The target was a GCN5-related N-acetyltransferase from Bacillota: MNKGLGAPHFFTNRLYIRPIEWKDIDDFFNVCSQREVTQYLTFNPHEYLSDTHRVIENMMRAYSMGQSVNFAIVLKSTNHLIGSASLTFNYVNRSAEVGYLLDAKYWNQGYMSEAIQALIEVAFNYYRVEFLYAKHIVENIASQKIIEKMHFKKIRVQEQSYIKNQHIYSIVEYILPKDVYFMNKK

The starting binder was a nanobody, numbered sequentially along its chain: QVKLQQSGGGLVQPGGSLRLSCAASESITTEYVWGWYRQAPGNQRELVATINSKGYTAYADSVKGRFTISRDNAKNTVYLQMNNLEPGDTAVYYCNLFAMVRRSSTKDYWGQGTQVTVSS

Modelled complex:
Amino acid sequence: MNKGLGAPHFFTNRLYIRPIEWKDIDDFFNVCSQREVTQYLTFNPHEYLSDTHRVIENMMRAYSMGQSVNFAIVLKSTNHLIGSASLTFNYVNRSAEVGYLLDAKYWNQGYMSEAIQALIEVAFNYYRVEFLYAKHIVENIASQKIIEKMHFKKIRVQEQSYIKNQHIYSIVEYILPKDVYFMNKK
Amino acid sequence: QVKLQQSGGGLVQPGGSLRLSCAASESITTEYVWGWYRQAPGNQRELVATINSKGYTAYADSVKGRFTISRDNAKNTVYLQMNNLEPGDTAVYYCNLFAMVRRSSTKDYWGQGTQVTVSS
């Protein structure tokens, strides 16, 4: 069968980032069950461990099909998963969309920026993509700040394009060309 | 300092075609990204198309299949071929270049804009 994309293990100052594994299910459930974490994401808080099991099962399947890779964001000091990040690939134009979430306990401490910066470099250097996409619900200011800090360029605002729990949201879409990222680092 | 000279806009009937050009005043390094953006009155500027130095492209969904971005490295020029134009394509179109240029800390360059009007 397809050998998949490969999924590297990598480190930052405070984080160990590796492919998500079944052993992560309890920590991942604790993150995904938080209302504030899921508030601006495409799913509602997990209520049962079986909700999280199904998500991990889908992640494993998507990886085996070459569609995406999902990483555990592990805090070195505790060896616990505190969040996740993903790349979803589009092979037509050599691009990927970045997704991420973080335990609310660790917000505003630079962890997500630290993880996303490393993930971007893995996407460009390991997976050899040429463009990254990101998006967020307009009201998700925390995500906006991370995306802008990484030099993503706004594509558009898709007004009233997303419905969750009978609310209608606008989505901001961004692109990061590889060369823009690396030229801004210099 | 780099200047971007735009040309090729105008008035066209629905279903028609236009080609926009944008030339840089100086030779560009081997690493660059060209883009075309557009802005209609009352709207935010939006990305239409982009092309990198390796020739990979990305397009807004609203223009896929109708617009083609290309470049000519020898002329330091980017093009936007716009086919099957619709009234919704009416906007000011801006070329954008992101590149390292000697003697400048600025990497992000914009053309002055070119009006495209699609009218019945």
């Amino acid at each position: 069968m397809n050998k998949g994309l490969g999924a590297p293990h990598f480190f930052t100052n405070r984080l160990y980032i590796r492919p998500i594994e079944w052993k992560d299910i309890d920590d991942f459930f604790n993150v995904c069950s938080q209302r504030e974490v899921t508030q601006y994401l495409t799913f509602n808080p997990h209520e049962y461990l079986s909700d999280t099991h199904r998500v991990i099962e889908n992640m494993m399947r998507a990886y085996s099909m070459g569609q995406s890779v999902n990483f555990a964001i592990v805090l070195k000091s505790t060896n616990h998963l505190i969040g996740s990040a993903s790349l979803t690939f589009n092979y037509v134009n050599r691009s990927a969309e970045v997704g991420y979430l973080l335990d609310a306990k660790y917000w505003n401490q630079g962890y997500m920026s630290e993880a996303i910066q490393a993930l971007i470099e893995v996407a460009f250097n390991y997976y050899r993509v040429e463009f990254l996409y990101a998006k967020h619900i307009v009201e998700n200011i925390a995500s906006q700040k991370i995306i802008e800090k990484m030099h993503f360029k706004k594509i558009r605002v898709q007004e009233q394009s997303y419905i969750k729990n009978q609310h209608i949201y606008s989505i901001v879409e961004y692109i990061l060309p590889k060369d823009v990222y690396f030229m801004n680092k210099k | 300092q780099v200047k971007l000279q735009q040309s090729g806009g105008g008035l066209v009937q629905p279903g028609g075609s236009l080609r926009l050009s944008c030339a840089a005043s100086e030779s560009i390094t081997t690493e660059y990204v060209w883009g075309w953006y557009r802005q209609a009155p009352g709207n935010q500027r939006e990305l239409v198309a982009t092309i990198n130095s390796k020739g990979y492209t990305a397009y807004a969904d609203s223009v896929k299949g109708r617009f083609t971005i290309s470049r000519d490295n020898a002329k330091n020029t980017v093009y936007l071929q716009m086919n099957n134009l619709e009234p919704g394509d009416t906007a000011v179109y801006y070329c954008n270049l992101f590149a390292m240029v000697r003697r400048s800390s600025t990497k992000d360059y914009w053309g002055q804009g070119t009006q495209v009007t699609v009218s019945s």

Nothing was measured in a binding experiment, and all structures and outcomes described here were computed.

## Round 1: Y32, Y56 and A58

The binder received Y32->K in CDR1, with Y56->K and A58->W in CDR2. Y56 had hydrogen-bonded to the target's R94 and lain against R94, E130 and F131. Y32 had only grazed target D179 and M183, and A58 target N93, Y133 and I175.

The variant came out behind the starting design in the prediction. It could not be placed reliably on the target, and no single mutation could be blamed.

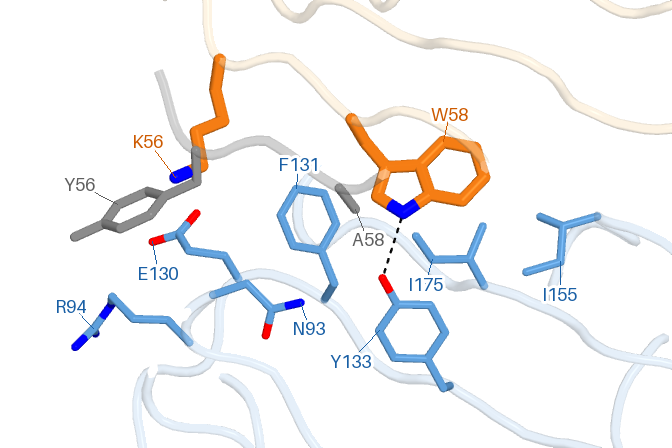
A58->W and Y56->K, with old side chains in gray, new ones in orange, and target residues including R94, F131 and Y133 in blue. Throughout, dashed lines are the polar contacts of just the one model drawn; some don't hold up in repeat predictions, and the text doesn't count them.

## Round 2: S53, Y56 and D108

S53->G and Y56->F in CDR2 were combined with D108->T in CDR3. S53 had brushed target D179 and D108 target K153, while Y56 had made its hydrogen bond to target R94.

The calculation strongly disfavored the set and gave no dependable pose. Phenylalanine lacks tyrosine's hydroxyl and glycine loosens a loop, but neither effect was isolated.

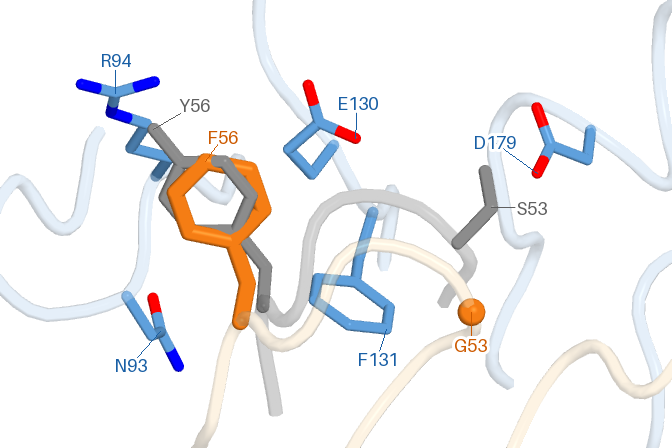
Y56->F and S53->G with target R94, E130, F131 and D179.

## Round 3: E31, V33 and F98

This round paired E31->D and V33->I in CDR1 with F98->K in CDR3. E31 had formed a salt bridge with target K186 while sitting near the like-charged D179. V33 had rested on target P177 and V180, and F98 on the helical V180, M183 and N184.

These mutations were predicted to impair binding severely, and the binder's position became uncertain. A charge on the largely nonpolar helix face was one plausible cause.

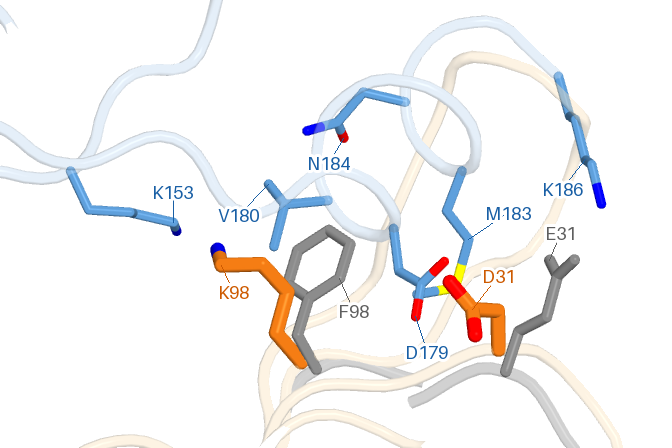
F98->K and E31->D, laid onto the earlier design's pose, with target D179, V180, M183 and K186.

## Round 4: T50

T50->S removed a methyl group from a CDR2 residue that had leaned on target F131.

The variant was far inferior by the score and had no trustworthy pose. The methyl may have supplied nonpolar contact with the ring or steadied the binder's own strand.

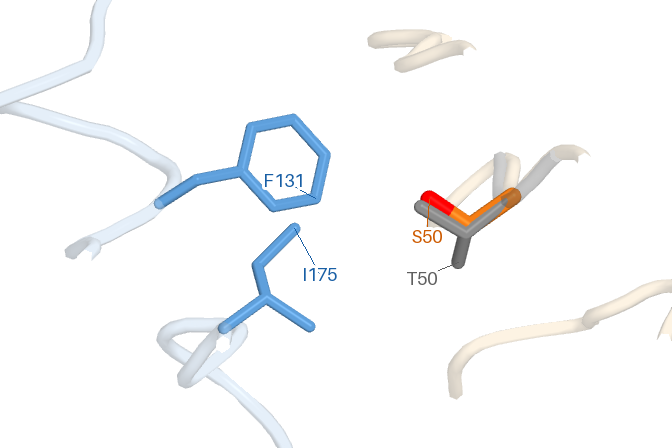
T50->S, laid onto the earlier design's pose, with target F131 and I175.

## Round 5: F98

F98->R replaced the ring that had covered target V180, M183 and N184.

It was expected to hurt greatly, and the model settled on no clear complex. Arginine probably suited the nonpolar patch poorly and may have been repelled by nearby target K153.

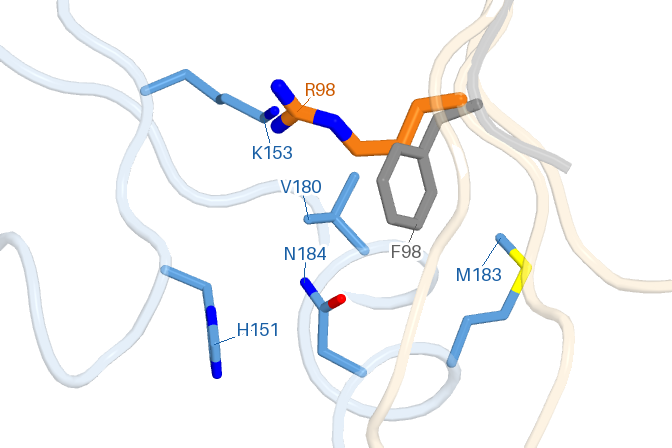
F98->R, laid onto the earlier design's pose, with target K153, V180, M183 and N184.

## Round 6: A99

A99->L enlarged a CDR3 residue that had made only glancing contact with target M183.

The design fell far behind in the prediction, with its placement unresolved. So slight a contact did not explain this, though leucine may have crowded the loop.

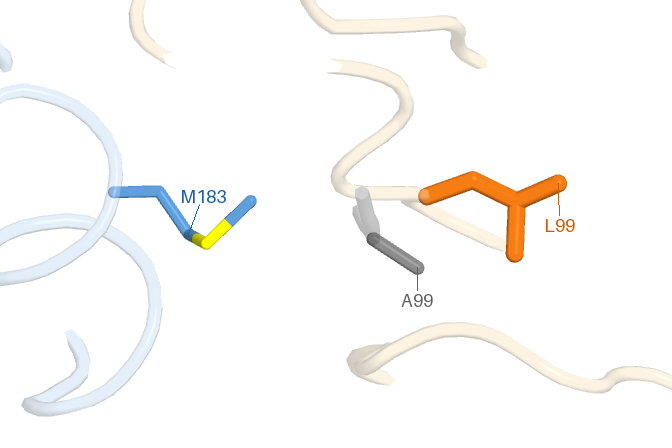
A99->L with target M183.

## Round 7: Y32, F98 and A99

Y32->W, F98->L and A99->V were made together. All three original residues had reached target M183, F98 firmly and the others lightly.

The combination was heavily disfavored by the calculation and yielded no credible pose. Losing the ring at 98 or adding bulk at 99 would each fit the earlier rounds, but the causes could not be separated.

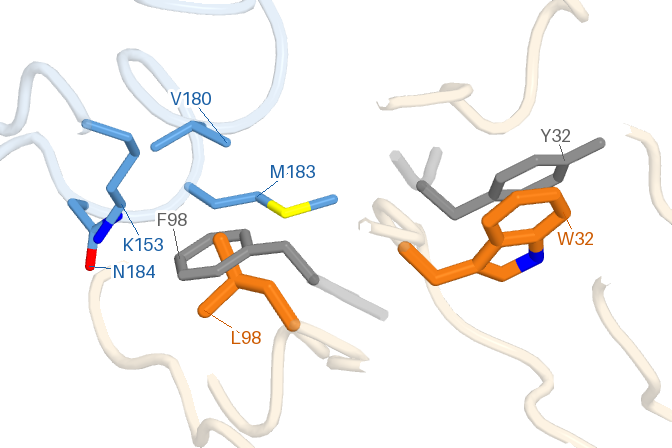
F98->L and Y32->W with target K153, V180, M183 and N184.

## Round 8: T57

T57->I exchanged a hydroxyl for hydrocarbon at a CDR2 position that had skimmed target N93 and F131.

A large loss of binding was predicted, with no reliable docking. The contacts offered no explanation, and the starting design remained the running best.

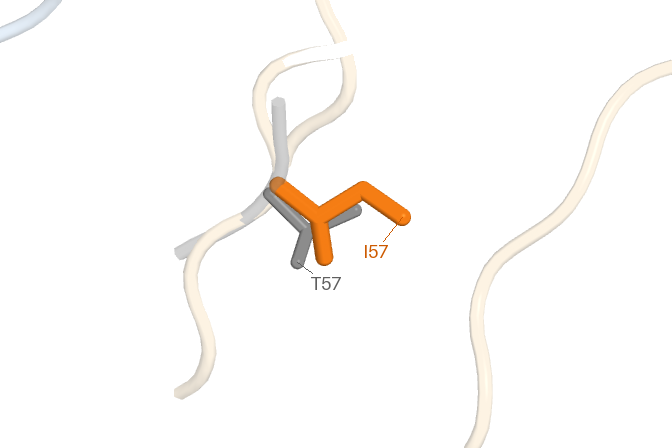
T57->I, laid onto the earlier design's pose, with no target residue close enough to be drawn.

## Round 9: A58, F98 and S104

A58->W in CDR2 joined F98->Y and S104->G in CDR3. A58 had scarcely reached target N93, Y133 and I175, F98 had lain on the target helix, and S104 had had no persistent contact.

The trio was predicted to improve binding and became the running best. W58 spread over target F131, Y133, I155 and I175 and hydrogen-bonded to Y133. Y98 kept target V180 and M183, reached K153 and hydrogen-bonded to N184. G104 made a backbone hydrogen bond with target M183.

Elsewhere, binder E46 met target R156 and binder N52 bonded to target D179, while E31 lost its salt bridge and V33 its packing. Both new aromatics combined a broad nonpolar face with a hydrogen-bonding group, which plausibly suited these mixed surfaces, although the credit belonged to the set.

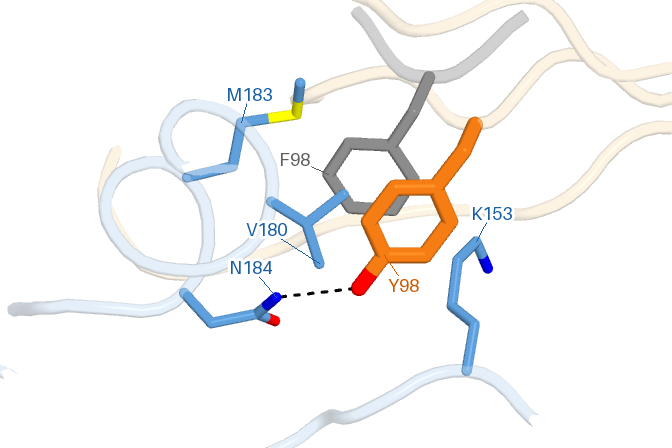
F98->Y with target K153, V180, M183 and N184.

## Round 10: Y56

Y56->K was tried alone. In the running best, the tyrosine had packed only against target E130.

Lysine came out ahead in the prediction and was carried forward. It lay along both E130 and F131 of the target. Its methylene chain could cover the ring and its charge may have complemented the glutamate, although no salt bridge appeared. The same mutation had been in the losing set of round 1, on a different background.

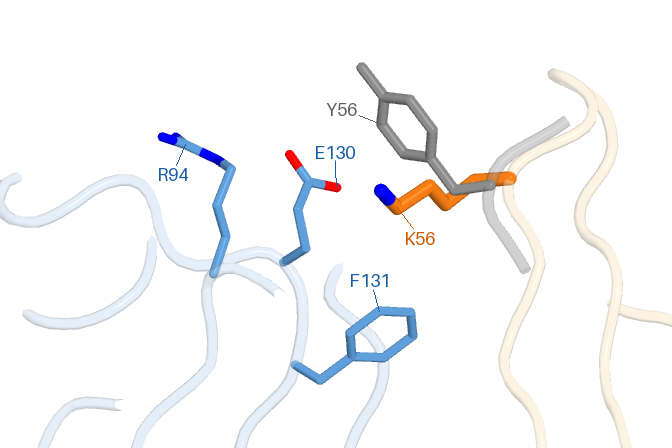
Y56->K with target R94, E130 and F131.

## Round 11: N52

N52->Q lengthened a CDR2 amide that had touched and hydrogen-bonded to target D179.

The calculation disfavored it relative to the running best. Q52 packed against target P177 and D179 and bonded to the D179 backbone. Binder V33 regained target V180, and binder S53 bonded to D179. These added contacts did not account for the setback.

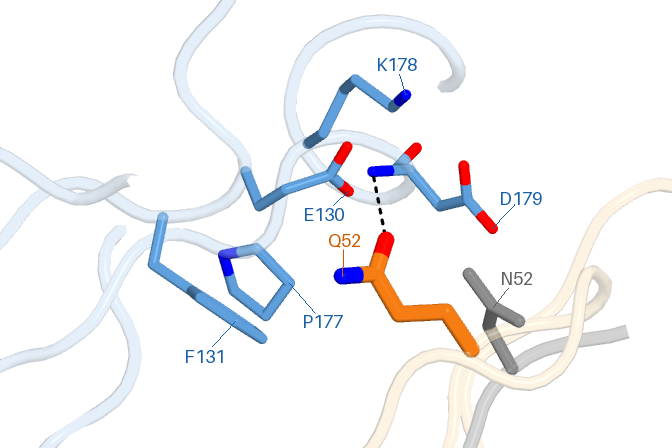
N52->Q with target P177, K178 and D179.

## Round 12: E31, Y32 and N52

N52->Q returned alongside E31->G and Y32->K. E31 had rested on target M183, close to the like-charged D179. Y32 had grazed M183, and N52 had bonded to D179.

This variant was superior by the score and became the running best. G31 and K32 touched the target only lightly. Q52 lay against target P177 and D179 and bonded to the backbones of K178 and D179. Binder V33 packed on target D179 and V180, and binder S53 added a backbone hydrogen bond with D179.

Since N52->Q alone had fared worse, the CDR1 pair evidently made the difference. Removing a negative charge and adding a positive one near target D179 may have let the loops settle closer.

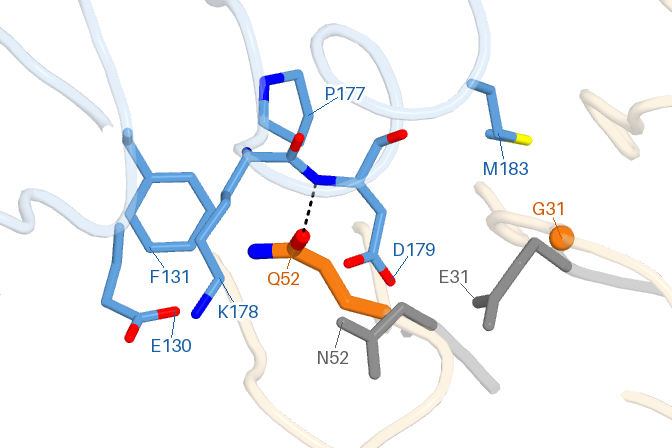
N52->Q and E31->G with target P177, K178, D179 and M183.

## Round 13: D108

D108->S changed a CDR3 residue that by now formed a salt bridge with target K153.

The prediction was essentially unchanged, and D108 was retained. Serine made no lasting target contact, so the bridge seemed to contribute little, as is common for ion pairs exposed to water.

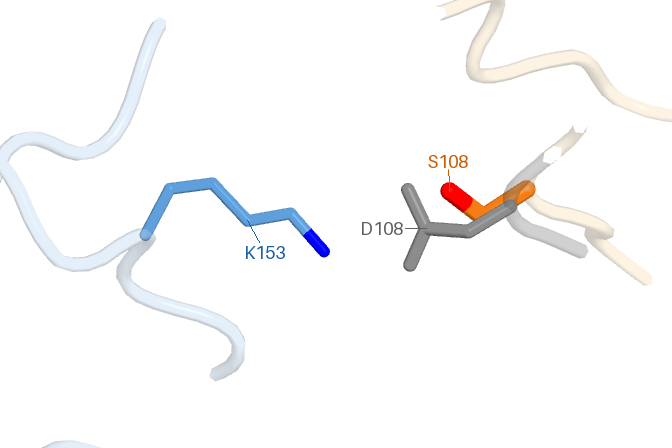
D108->S with target K153.

## Round 14: K54, Y98 and D108

K54->R in CDR2 accompanied Y98->F and D108->W. K54 had brushed target D179, Y98 had packed on the target helix and K153 while bonding to N184, and D108 had paired with K153.

Together they were expected to hurt badly. R54 sat near the like-charged target K178, F98 kept only target V180 and M183, and W108 leaned on K153. Round 13 argued against the lost salt bridge as the cause, leaving repulsion, the missing hydroxyl or tryptophan's bulk as candidates.

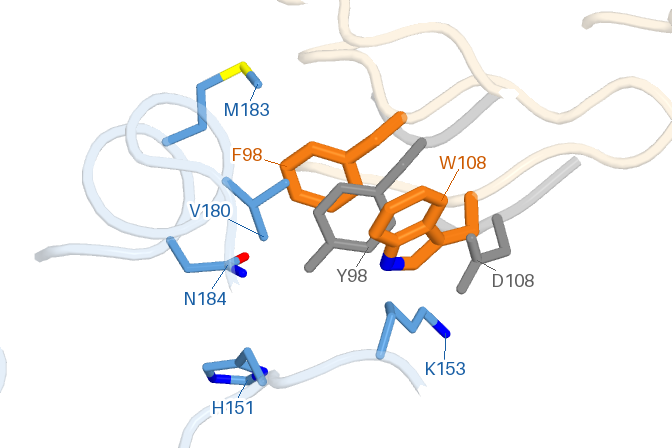
Y98->F and D108->W with target K153, V180, M183 and N184.

## Round 15: S53, W58 and Y98

S53->R, W58->M and Y98->Q altered three well-connected binder residues. S53 had hydrogen-bonded to target D179, W58 had covered the target's strands around Y133, and Y98 had spanned target K153 and the helix.

The variant trailed the running best by a wide margin in the prediction and could not be positioned with confidence. Removing both aromatic rings was a likely cause, though arginine may also have been too large for position 53.

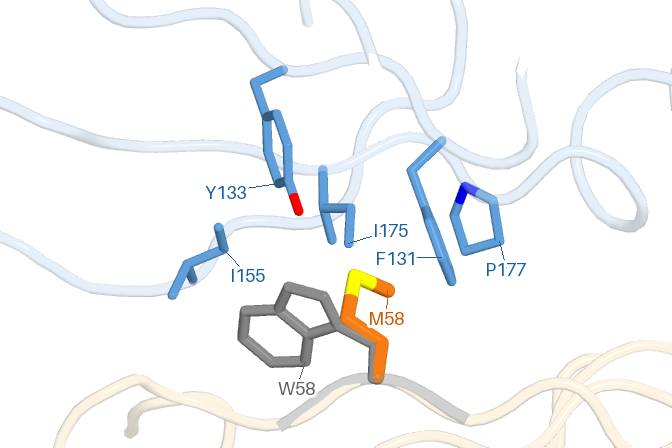
W58->M, laid onto the earlier design's pose, with target F131, Y133, I155 and I175.

## Round 16: W58

W58->V shrank the side chain that had covered target F131, Y133, I155 and I175 and bonded to Y133.

It was predicted to impair binding sharply. Valine reached only F131 and I175, and binder Y98 lost target K153. New contacts from binder Q52 to target F131 and binder N96 to target K153 did not compensate. The patch apparently needed the indole's breadth, its hydrogen bond, or both.

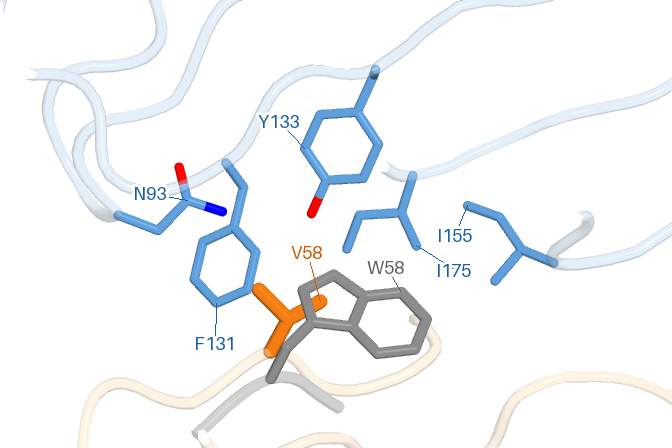
W58->V with target F131, Y133, I155 and I175.

## What the predictions favored

The best design overall came from round 12 and carried E31->G, Y32->K, N52->Q, Y56->K, A58->W, F98->Y and S104->G. It was far superior to the start by the score, and its interface was predicted with confidence.

Its sequence was: QVKLQQSGGGLVQPGGSLRLSCAASESITTGKVWGWYRQAPGNQRELVATIQSKGKTWYADSVKGRFTISRDNAKNTVYLQMNNLEPGDTAVYYCNLYAMVRRGSTKDYWGQGTQVTVSS

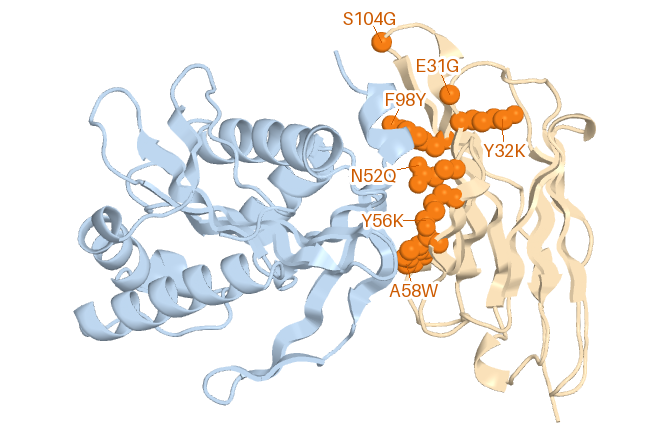
The final complex, with the target in pale blue, the binder in pale orange and the side chains that differ from the start as orange spheres.

The predictions favored two aromatic anchors on the binder. Tryptophan at 58 covered the target's F131, Y133, I155 and I175, and had the most direct support. Tyrosine at 98 covered target V180 and M183 and bonded to N184, with binder M100 and T106 on the same helix. Binder L47 paired its backbone with target I155 in both the starting and final designs.

Lysine was preferred to tyrosine at binder position 56, beside target E130 and F131, once the anchors were in place. Around target D179, the calculation favored hydrogen-bonding side chains at 52 and 53, but glutamine at 52 succeeded only in company with G31 and K32. The salt bridge from binder D108 appeared optional.

The single mutations to avoid were a small side chain at 58 in the final design and, as tested on the starting design, a positive charge at 98, more bulk at 99, serine at 50 and isoleucine at 57.